An antibody against a DRTGG domain-containing protein

A surface that mixes carboxylates with exposed hydrophobic side chains poses a double problem: a partner must replace the water around the charges while fitting closely over the nonpolar atoms. The site considered here, on a bacterial DRTGG domain-containing protein, was such a surface, and the binder was an antibody Fv. All structures and binding effects were model predictions, so experiments might show otherwise.

Target sequence: MKIKEIAELVEGEIVGAPCDDSYEVVKAFSSDLMSDVLRFSMDETVLITGLCNNQTMRTAEMADLRVVLIGRDKQPDEEMLELAEDSDITIIKSKYSIFKLSGILYDAGIKPLY

Starting binder: VH: QVQLQESGPGLVKPSETLSLTCTVSGGSESIRYRYSGWIRQPPGKGLEWIGSIYSDGSAYYNPSLKSRVTISVDTSKNQFSLKMNSMTAADTAVYYCARRSRRLSKSGKGKRLRRTYYWGQGTLVTVSS VL: QSALTQPPSVSGAPGQRVAISCTGSSANSYDVDYVHWYQQLPRTAPKLLIYGNNRRASGVPDRFSGSQSGTSASLVITGLQPEDEADYFCQSFQAEDFAQVFGTGTKVTVL

Structure prediction before any mutation:
Amino acid sequence: MKIKEIAELVEGEIVGAPCDDSYEVVKAFSSDLMSDVLRFSMDETVLITGLCNNQTMRTAEMADLRVVLIGRDKQPDEEMLELAEDSDITIIKSKYSIFKLSGILYDAGIKPLY
Amino acid sequence: QVQLQESGPGLVKPSETLSLTCTVSGGSESIRYRYSGWIRQPPGKGLEWIGSIYSDGSAYYNPSLKSRVTISVDTSKNQFSLKMNSMTAADTAVYYCARRSRRLSKSGKGKRLRRTYYWGQGTLVTVSS
Amino acid sequence: QSALTQPPSVSGAPGQRVAISCTGSSANSYDVDYVHWYQQLPRTAPKLLIYGNNRRASGVPDRFSGSQSGTSASLVITGLQPEDEADYFCQSFQAEDFAQVFGTGTKVTVL
């Protein structure tokens, strides 16, 4: 699933790094525990989280994430957006809760990380 | 070319504090928005991560060293530093600073981005009376 | 705490294939789910070879490859060259405190 397709499904807005039209998302991982994010290969994986702070973006950079889906209508601040752009991380922000975001992507054929 | 250079004393007395600085230079490179850290290697032995820091001062430490290590950053000087208290002979090692690159992209035909990890040349710190 | 175990040494003749294992705790296979590899030539600083299990760093030749399965990660060198004689370290993360952990190191000898 392309990043733009995910954004449409979750009624989200794309911010941060420019969307890579060739990047395919196959899996998703939902967590507000950032230490767990670093325990897994996030290849072809979208991180779904309700945390919208610089720790989220630092964790995403350390995990080599390409796409982060932030729920609950949270707004990345300017420093988060600069970090995302510098790290080539696309952010999708959405109004939906983490459970609804996970459900939408699951129903669309995105697989769980585990 | 991004370059990292360690600076500080090569000899430290037991129980004293080690203080090292890493200066990042080359082109328009800034220490903002990227992981920067310290790693050490006792002579003839393996690598041990000491800790890492982001430009906002958020730091992560090796749990076995955390009680005596402080890492700091000065973005205006493109520098980050290491302080390690209560040095012993077991702390004799080559100390490296290191910095993760952003993803390196090729011209628009490449689908995968690549990375590198910049290392300083290392500085030997000997703990001796 | 948890250490990543590597064989102390491996050897091969020029042109041969060598493999280096990096093994985490058998009770926690996640120790090797996200592995990086470093090469350290004699008397030099380490350099990144492989990140994220299987992605080559900038400037790394195609003869270096990485993989991961179960509780083990592997670095493979095909077409072994004399300049590949070095120490090789794997590195992963532990869940607590975002701690980085290095493997015990493997010396590759080219015969």

Numbering is sequential along each chain, with binder residues marked heavy or light. At the start, heavy-chain arginines paired with target E61, D64, E82 and D86, while light-chain aromatics covered target M34, L38, F40 and M62. Each step altered the parent, the best design so far.

The first step was light N53D, in CDR-L2, where the asparagine only grazed target S41. It was predicted to underperform the parent. No reliable pose emerged, and so faint a contact explained little, although added negative charge may have been unwelcome near an acidic surface.

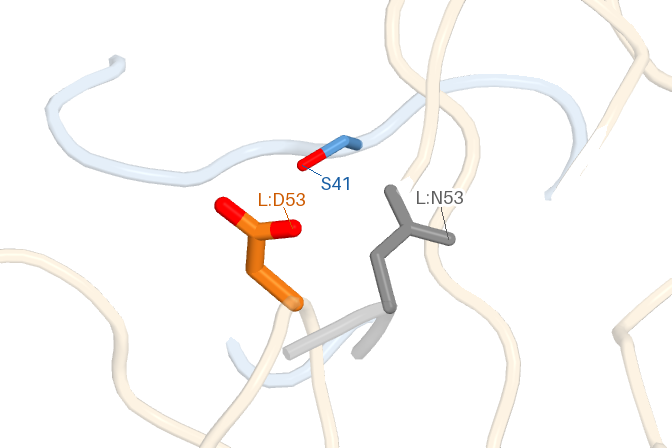
Light N53D near target S41, overlaid on the parent's pose, with the old side chain gray, the new one orange and target residues blue. Only one of the repeated predictions is pictured each time, with dashes for its possible hydrogen bonds; the text goes by what most predictions agree on, which may be fewer bonds.

Light F93T replaced a CDR-L3 ring that rested on target L38 and M62. Carrying it, the binder was expected to attach less firmly. Its placement became uncertain, plausibly because threonine was too short and polar to cover those hydrophobic side chains.

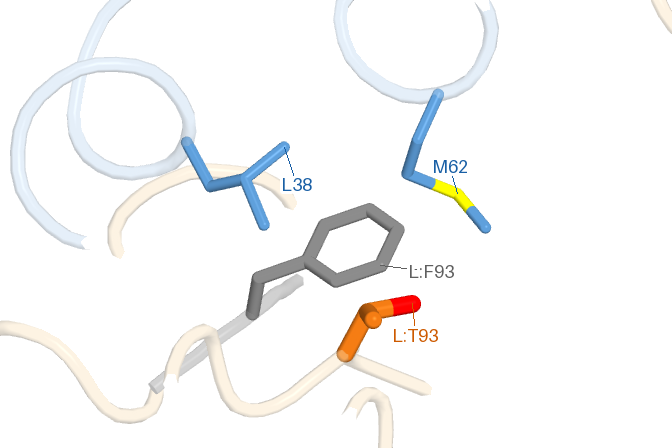
Light F93T with target L38 and M62.

Heavy D56F removed a CDR-H2 aspartate that formed a salt bridge with target R58 but lay near the like charge of E79. The substitution compromised predicted affinity and left no dependable pose. The bridge was probably worth more than relief from the repulsion.

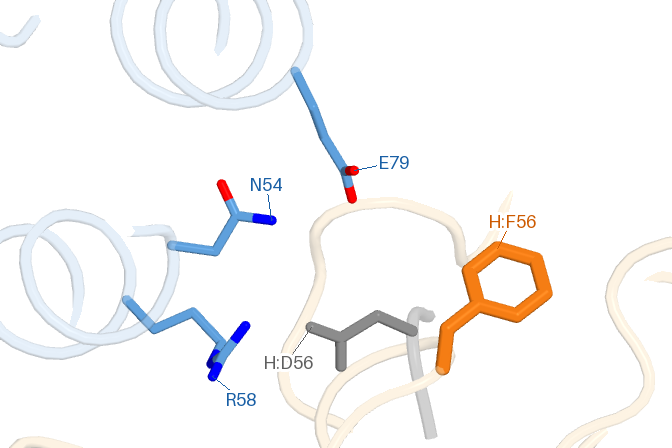
Heavy D56F, overlaid on the parent's pose, with target N54, R58 and E79.

Heavy R100Y exchanged a CDR-H3 arginine that bridged target E61 and D64. Compared with the parent, it was predicted to reduce affinity. The complex could not be modelled with confidence; a neutral phenol presumably could not compensate the neighbouring carboxylates.

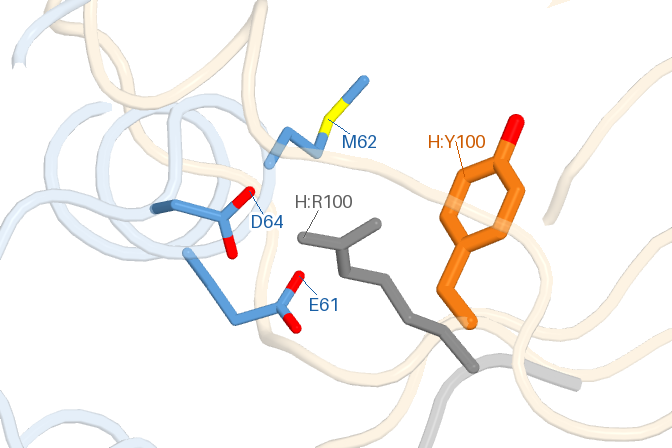
Heavy R100Y, overlaid on the parent's pose, with target E61, M62 and D64.

Light A95Q enlarged a CDR-L3 residue that lay against target R39 and hydrogen-bonded through its backbone to S35. In the model it appeared detrimental to binding. The pose was unresolved, but glutamine may have crowded a spot where the main chain approached closely.

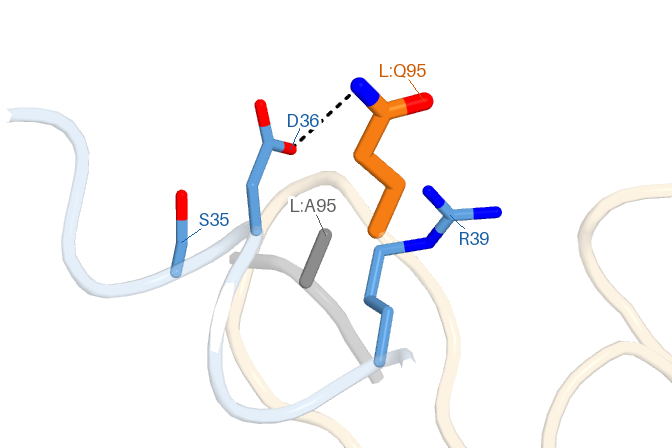
Light A95Q with target S35, D36 and R39.

Heavy R34Y replaced the CDR-H1 arginine paired with target D86. Bearing this substitution, the binder was predicted to bind less strongly. No convincing pose was found, and loss of the charge pair was the likely cause.

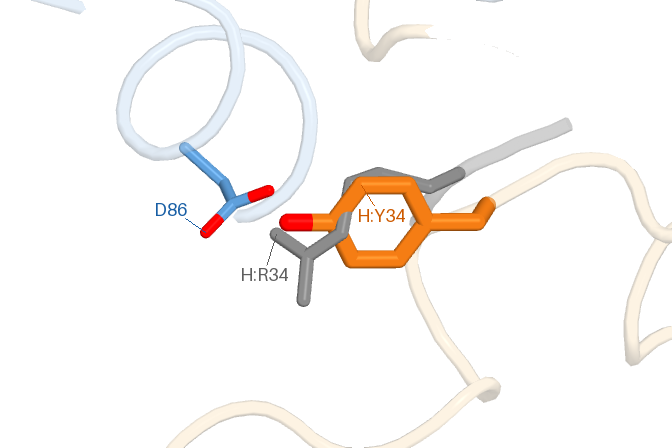
Heavy R34Y, overlaid on the parent's pose, with target D86.

The next step combined heavy R100E with light D33E, Y51R and R55H. Heavy R100 bridged target E61 and D64, light D33 skimmed R39, F40 and S41, the framework residue light Y51 leaned on D64, and light R55 paired with D43. The set fell short of the parent in predicted binding and gave no trustworthy pose. Putting glutamate among carboxylates was a plausible cause, though no single substitution could be blamed.

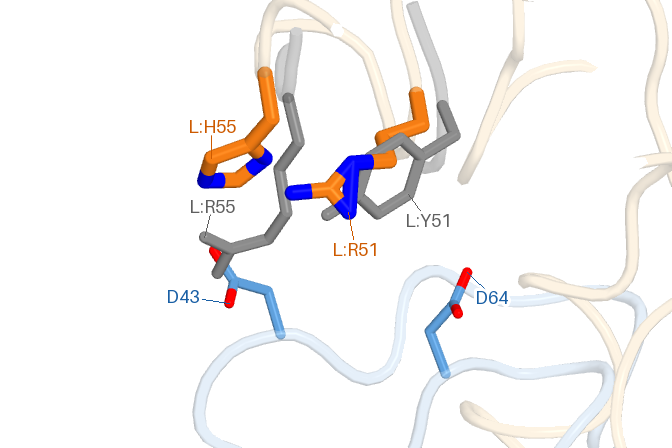
Light Y51R and R55H, overlaid on the parent's pose, with target D43 and D64.

Heavy Y33T came with light N28Y, F93Y and A95G. Heavy Y33 lay across target E82, L83 and D86, hydrogen-bonding to E82; light N28 had no lasting contact; and light F93 and A95 met the target around L38 and R39. This variant was expected to attach less firmly, and its pose was uncertain. Disturbed CDR-L3 packing would fit the earlier steps, but the effects could not be separated.

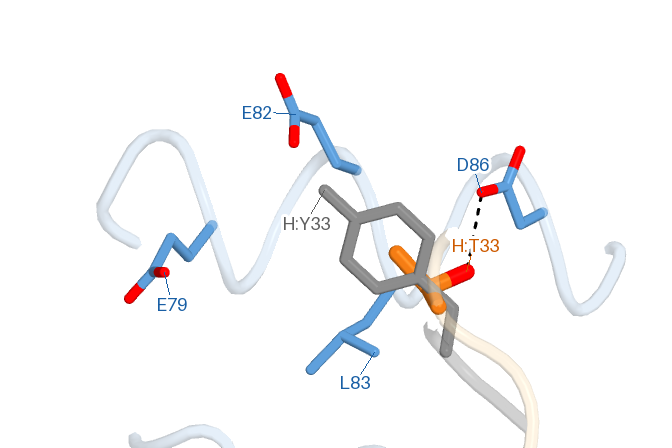
Heavy Y33T with target E79, E82, L83 and D86.

Light Y34N shortened a CDR-L1 tyrosine that touched target F40, S41 and A63 and hydrogen-bonded to D64 and the A63 backbone. It greatly boosted predicted affinity and became the parent. The asparagine hydrogen-bonded to the backbone of target L38 and nestled against R39 and F40, while light R55 gained a salt bridge with D64. Despite its many contacts, the tyrosine may have been too bulky, obstructing a closer fit and access to D64.

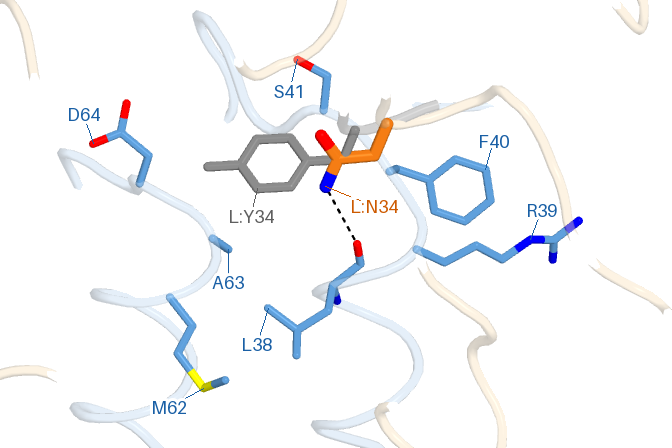
Light Y34N with target L38, R39, F40, S41, M62, A63 and D64.

Heavy Y33R, R34E and Y60F were then joined with light D33E. Heavy Y33 covered target E82, L83 and D86, heavy R34 touched E61 and paired with D86, and heavy Y60 brushed R58. Light D33 met target F40 and shared a backbone hydrogen bond with S41. The set was predicted to reduce affinity. In a shifted pose, heavy R33 bridged to target D86, but heavy E34 found no steady partner, heavy F60 only grazed Q55 and M62, and light E33 kept just F40. Heavy R102 and R103 lost salt bridges, suggesting that moving the charges unsettled CDR-H3 too.

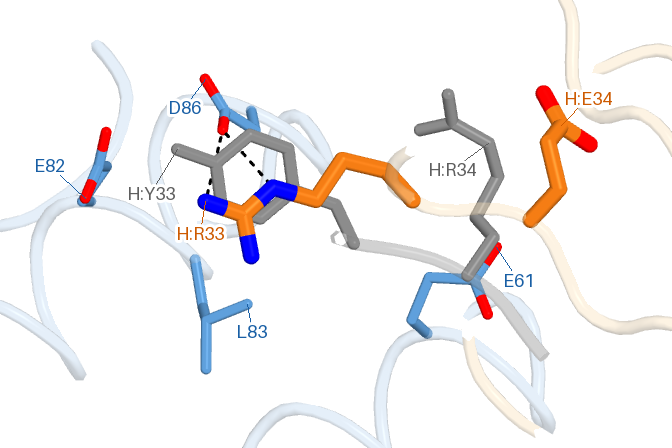
Heavy Y33R and R34E with target E61, E82, L83 and D86.

Heavy S58F put a ring in place of a CDR-H2 serine that by now scarcely reached target R58. It appeared highly beneficial to predicted binding and was carried forward. The phenylalanine lay against that arginine, probably because an aromatic face suits both its aliphatic stem and its flat cation. The pose shifted, with CDR-H1 giving up target E82 and L83 and gaining contacts at D86.

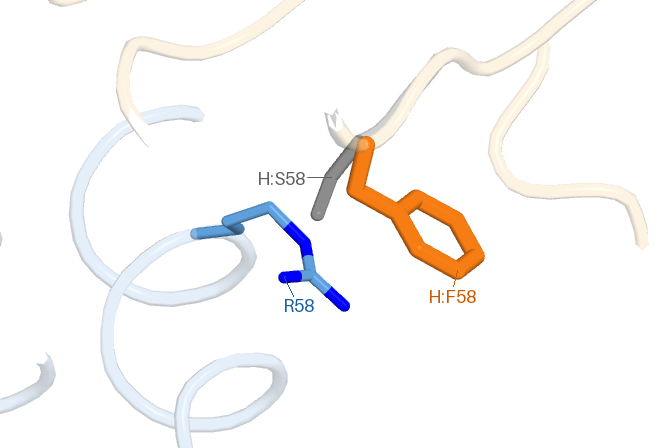
Heavy S58F with target R58, the old binder overlaid on the new pose.

Another step united heavy I31R and Y33G with light N28S and D33E. Heavy I31 and light N28 had no steady contacts, heavy Y33 now only brushed target D86, and light D33 still met F40 and the S41 backbone. Bearing these substitutions, the binder was predicted to bind more strongly, and all four passed into the parent. Only light E33 touched the target consistently, at F40. Elsewhere heavy R102 settled against target E61 and D64, and heavy L104 against D20. The gain may have been indirect, and it could not be assigned to any one substitution.

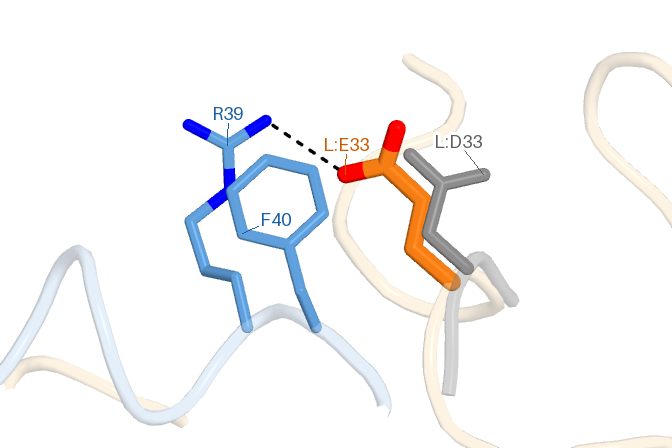
Light D33E with target R39 and F40.

Heavy R32K and R100I were tried with light N53I and E96D. Heavy R32 rested on target D86 and heavy R100 paired with E61, while light N53 and E96 skimmed S41 and S35, respectively. The set was predicted to underperform the parent by a wide margin. Neither new heavy residue held a contact; light I53 lay against target S41, and light D96 still skimmed S35. Loss of the E61 bridge was the likeliest contributor, in keeping with the other replacements of heavy R100.

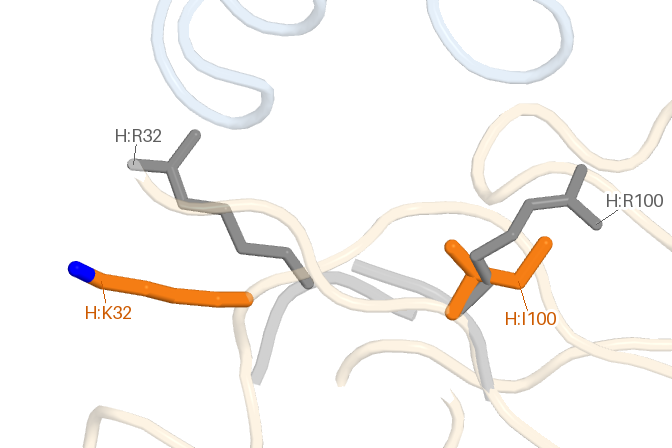
Heavy R32K and R100I, the old binder overlaid on the new pose, with no target residue near enough to draw.

Heavy R32Y changed the arginine resting on target D86 by itself. The binder was expected to attach about as firmly as before, and the parent was retained. Tyrosine made only glancing contact with D86, so the arginine probably contributed little in this pose.

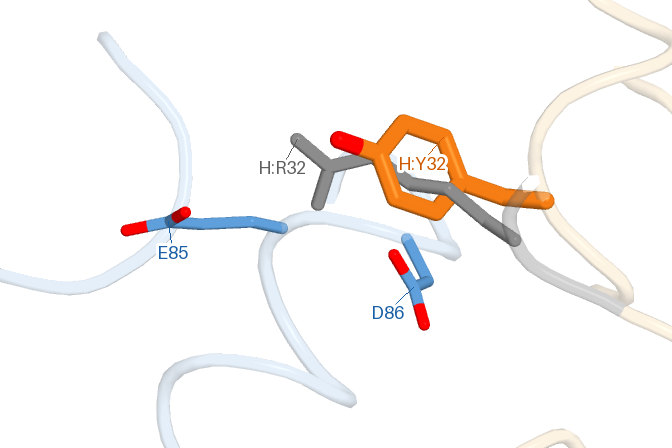
Heavy R32Y with target E85 and D86.

Heavy Y54F, S55R, R112M and R115F altered CDR-H2 and CDR-H3 together. Heavy Y54 covered target R58, E61 and M62 and hydrogen-bonded to E61, and heavy S55 hydrogen-bonded to D86. Heavy R112 paired with target D43 and E44, and heavy R115 engaged D64 and the M62 backbone. The set severely compromised predicted affinity. Heavy F54 kept the packing without the hydrogen bond, heavy M112 and F115 made only packing contacts, and the shifted pose took heavy Y60 off target R58 and M62. New salt bridges from heavy R55 to target E82 and D86 apparently could not repay these losses.

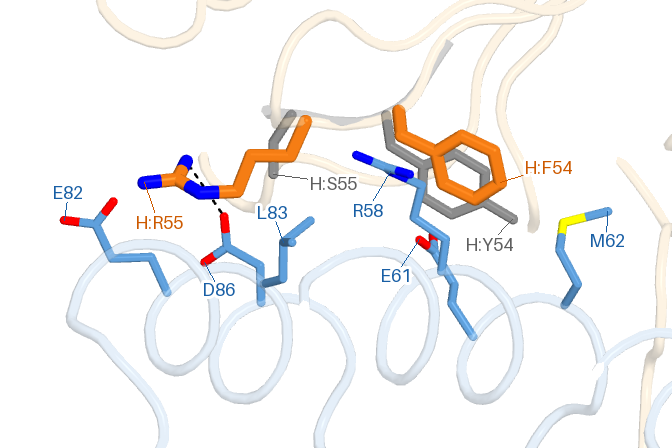
Heavy Y54F and S55R with target R58, E61, M62, E82, L83 and D86.

Light E33L replaced the glutamate lying against target F40. It was predicted roughly to preserve affinity, and the parent stayed. Leucine only skirted target R39 and S41, and some CDR-H3 contacts lapsed, so neither the charge nor that F40 contact seemed essential.

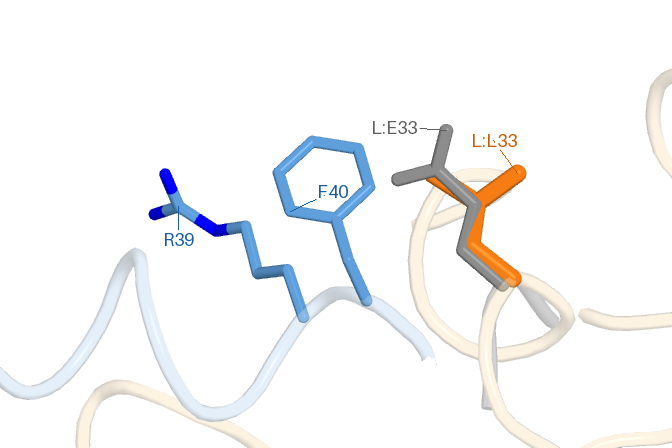
Light E33L with target R39 and F40.

Heavy Y54L changed only the tyrosine that covered target R58, E61 and M62. It appeared detrimental to computed binding. Leucine touched the same residues but could not hydrogen-bond to E61, and although heavy S55 took over that role, it let go of target D86. As with phenylalanine, the missing hydroxyl may have mattered.

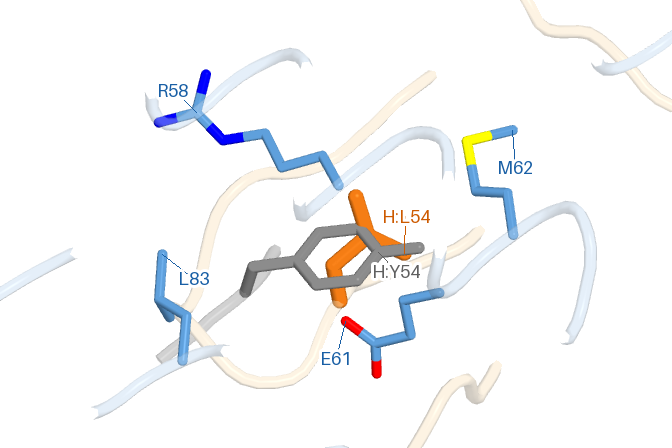
Heavy Y54L with target R58, E61, M62 and L83.

The best design overall carried heavy I31R, Y33G and S58F with light N28S, D33E and Y34N. Its predicted binding was far better than at the start, and its interface was modelled with confidence.

Final binder: VH: QVQLQESGPGLVKPSETLSLTCTVSGGSESRRGRYSGWIRQPPGKGLEWIGSIYSDGFAYYNPSLKSRVTISVDTSKNQFSLKMNSMTAADTAVYYCARRSRRLSKSGKGKRLRRTYYWGQGTLVTVSS VL: QSALTQPPSVSGAPGQRVAISCTGSSASSYDVENVHWYQQLPRTAPKLLIYGNNRRASGVPDRFSGSQSGTSASLVITGLQPEDEADYFCQSFQAEDFAQVFGTGTKVTVL

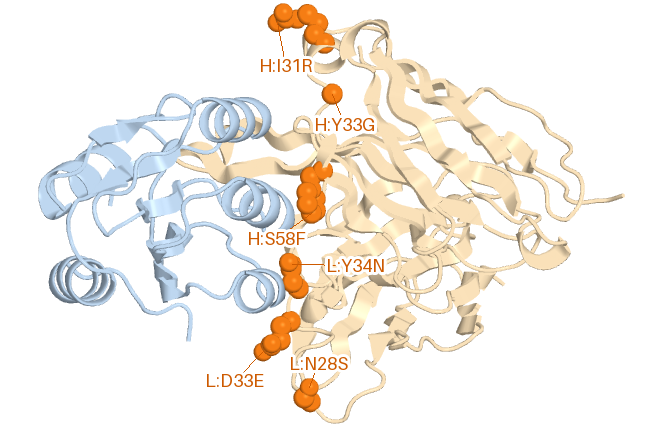
The whole final complex, with the target pale blue, the binder pale orange and side chains changed from the start as orange spheres.

The predictions favored positive charge facing the target's acids, most clearly arginine at heavy 100 for E61 and at heavy 34 near D86. Arginines at heavy 112, heavy 115 and light 55 met target D43, E44 and D64, although they were replaced only in groups. Target R58 was best served by aspartate at heavy 56, phenylalanine at heavy 58 and tyrosine at heavy 54, whose hydroxyl also reached E61. On the light chain, the preferred residues were phenylalanine at 93 over target L38 and M62, a compact alanine at 95, and a small polar asparagine at 34 beside the backbone around target F40. Heavy 32 and light 33 tolerated change. The changes to avoid were neutralizing or reversing the central charges, shrinking the rings at heavy 54 and light 93, and placing bulk at light 34 or 95.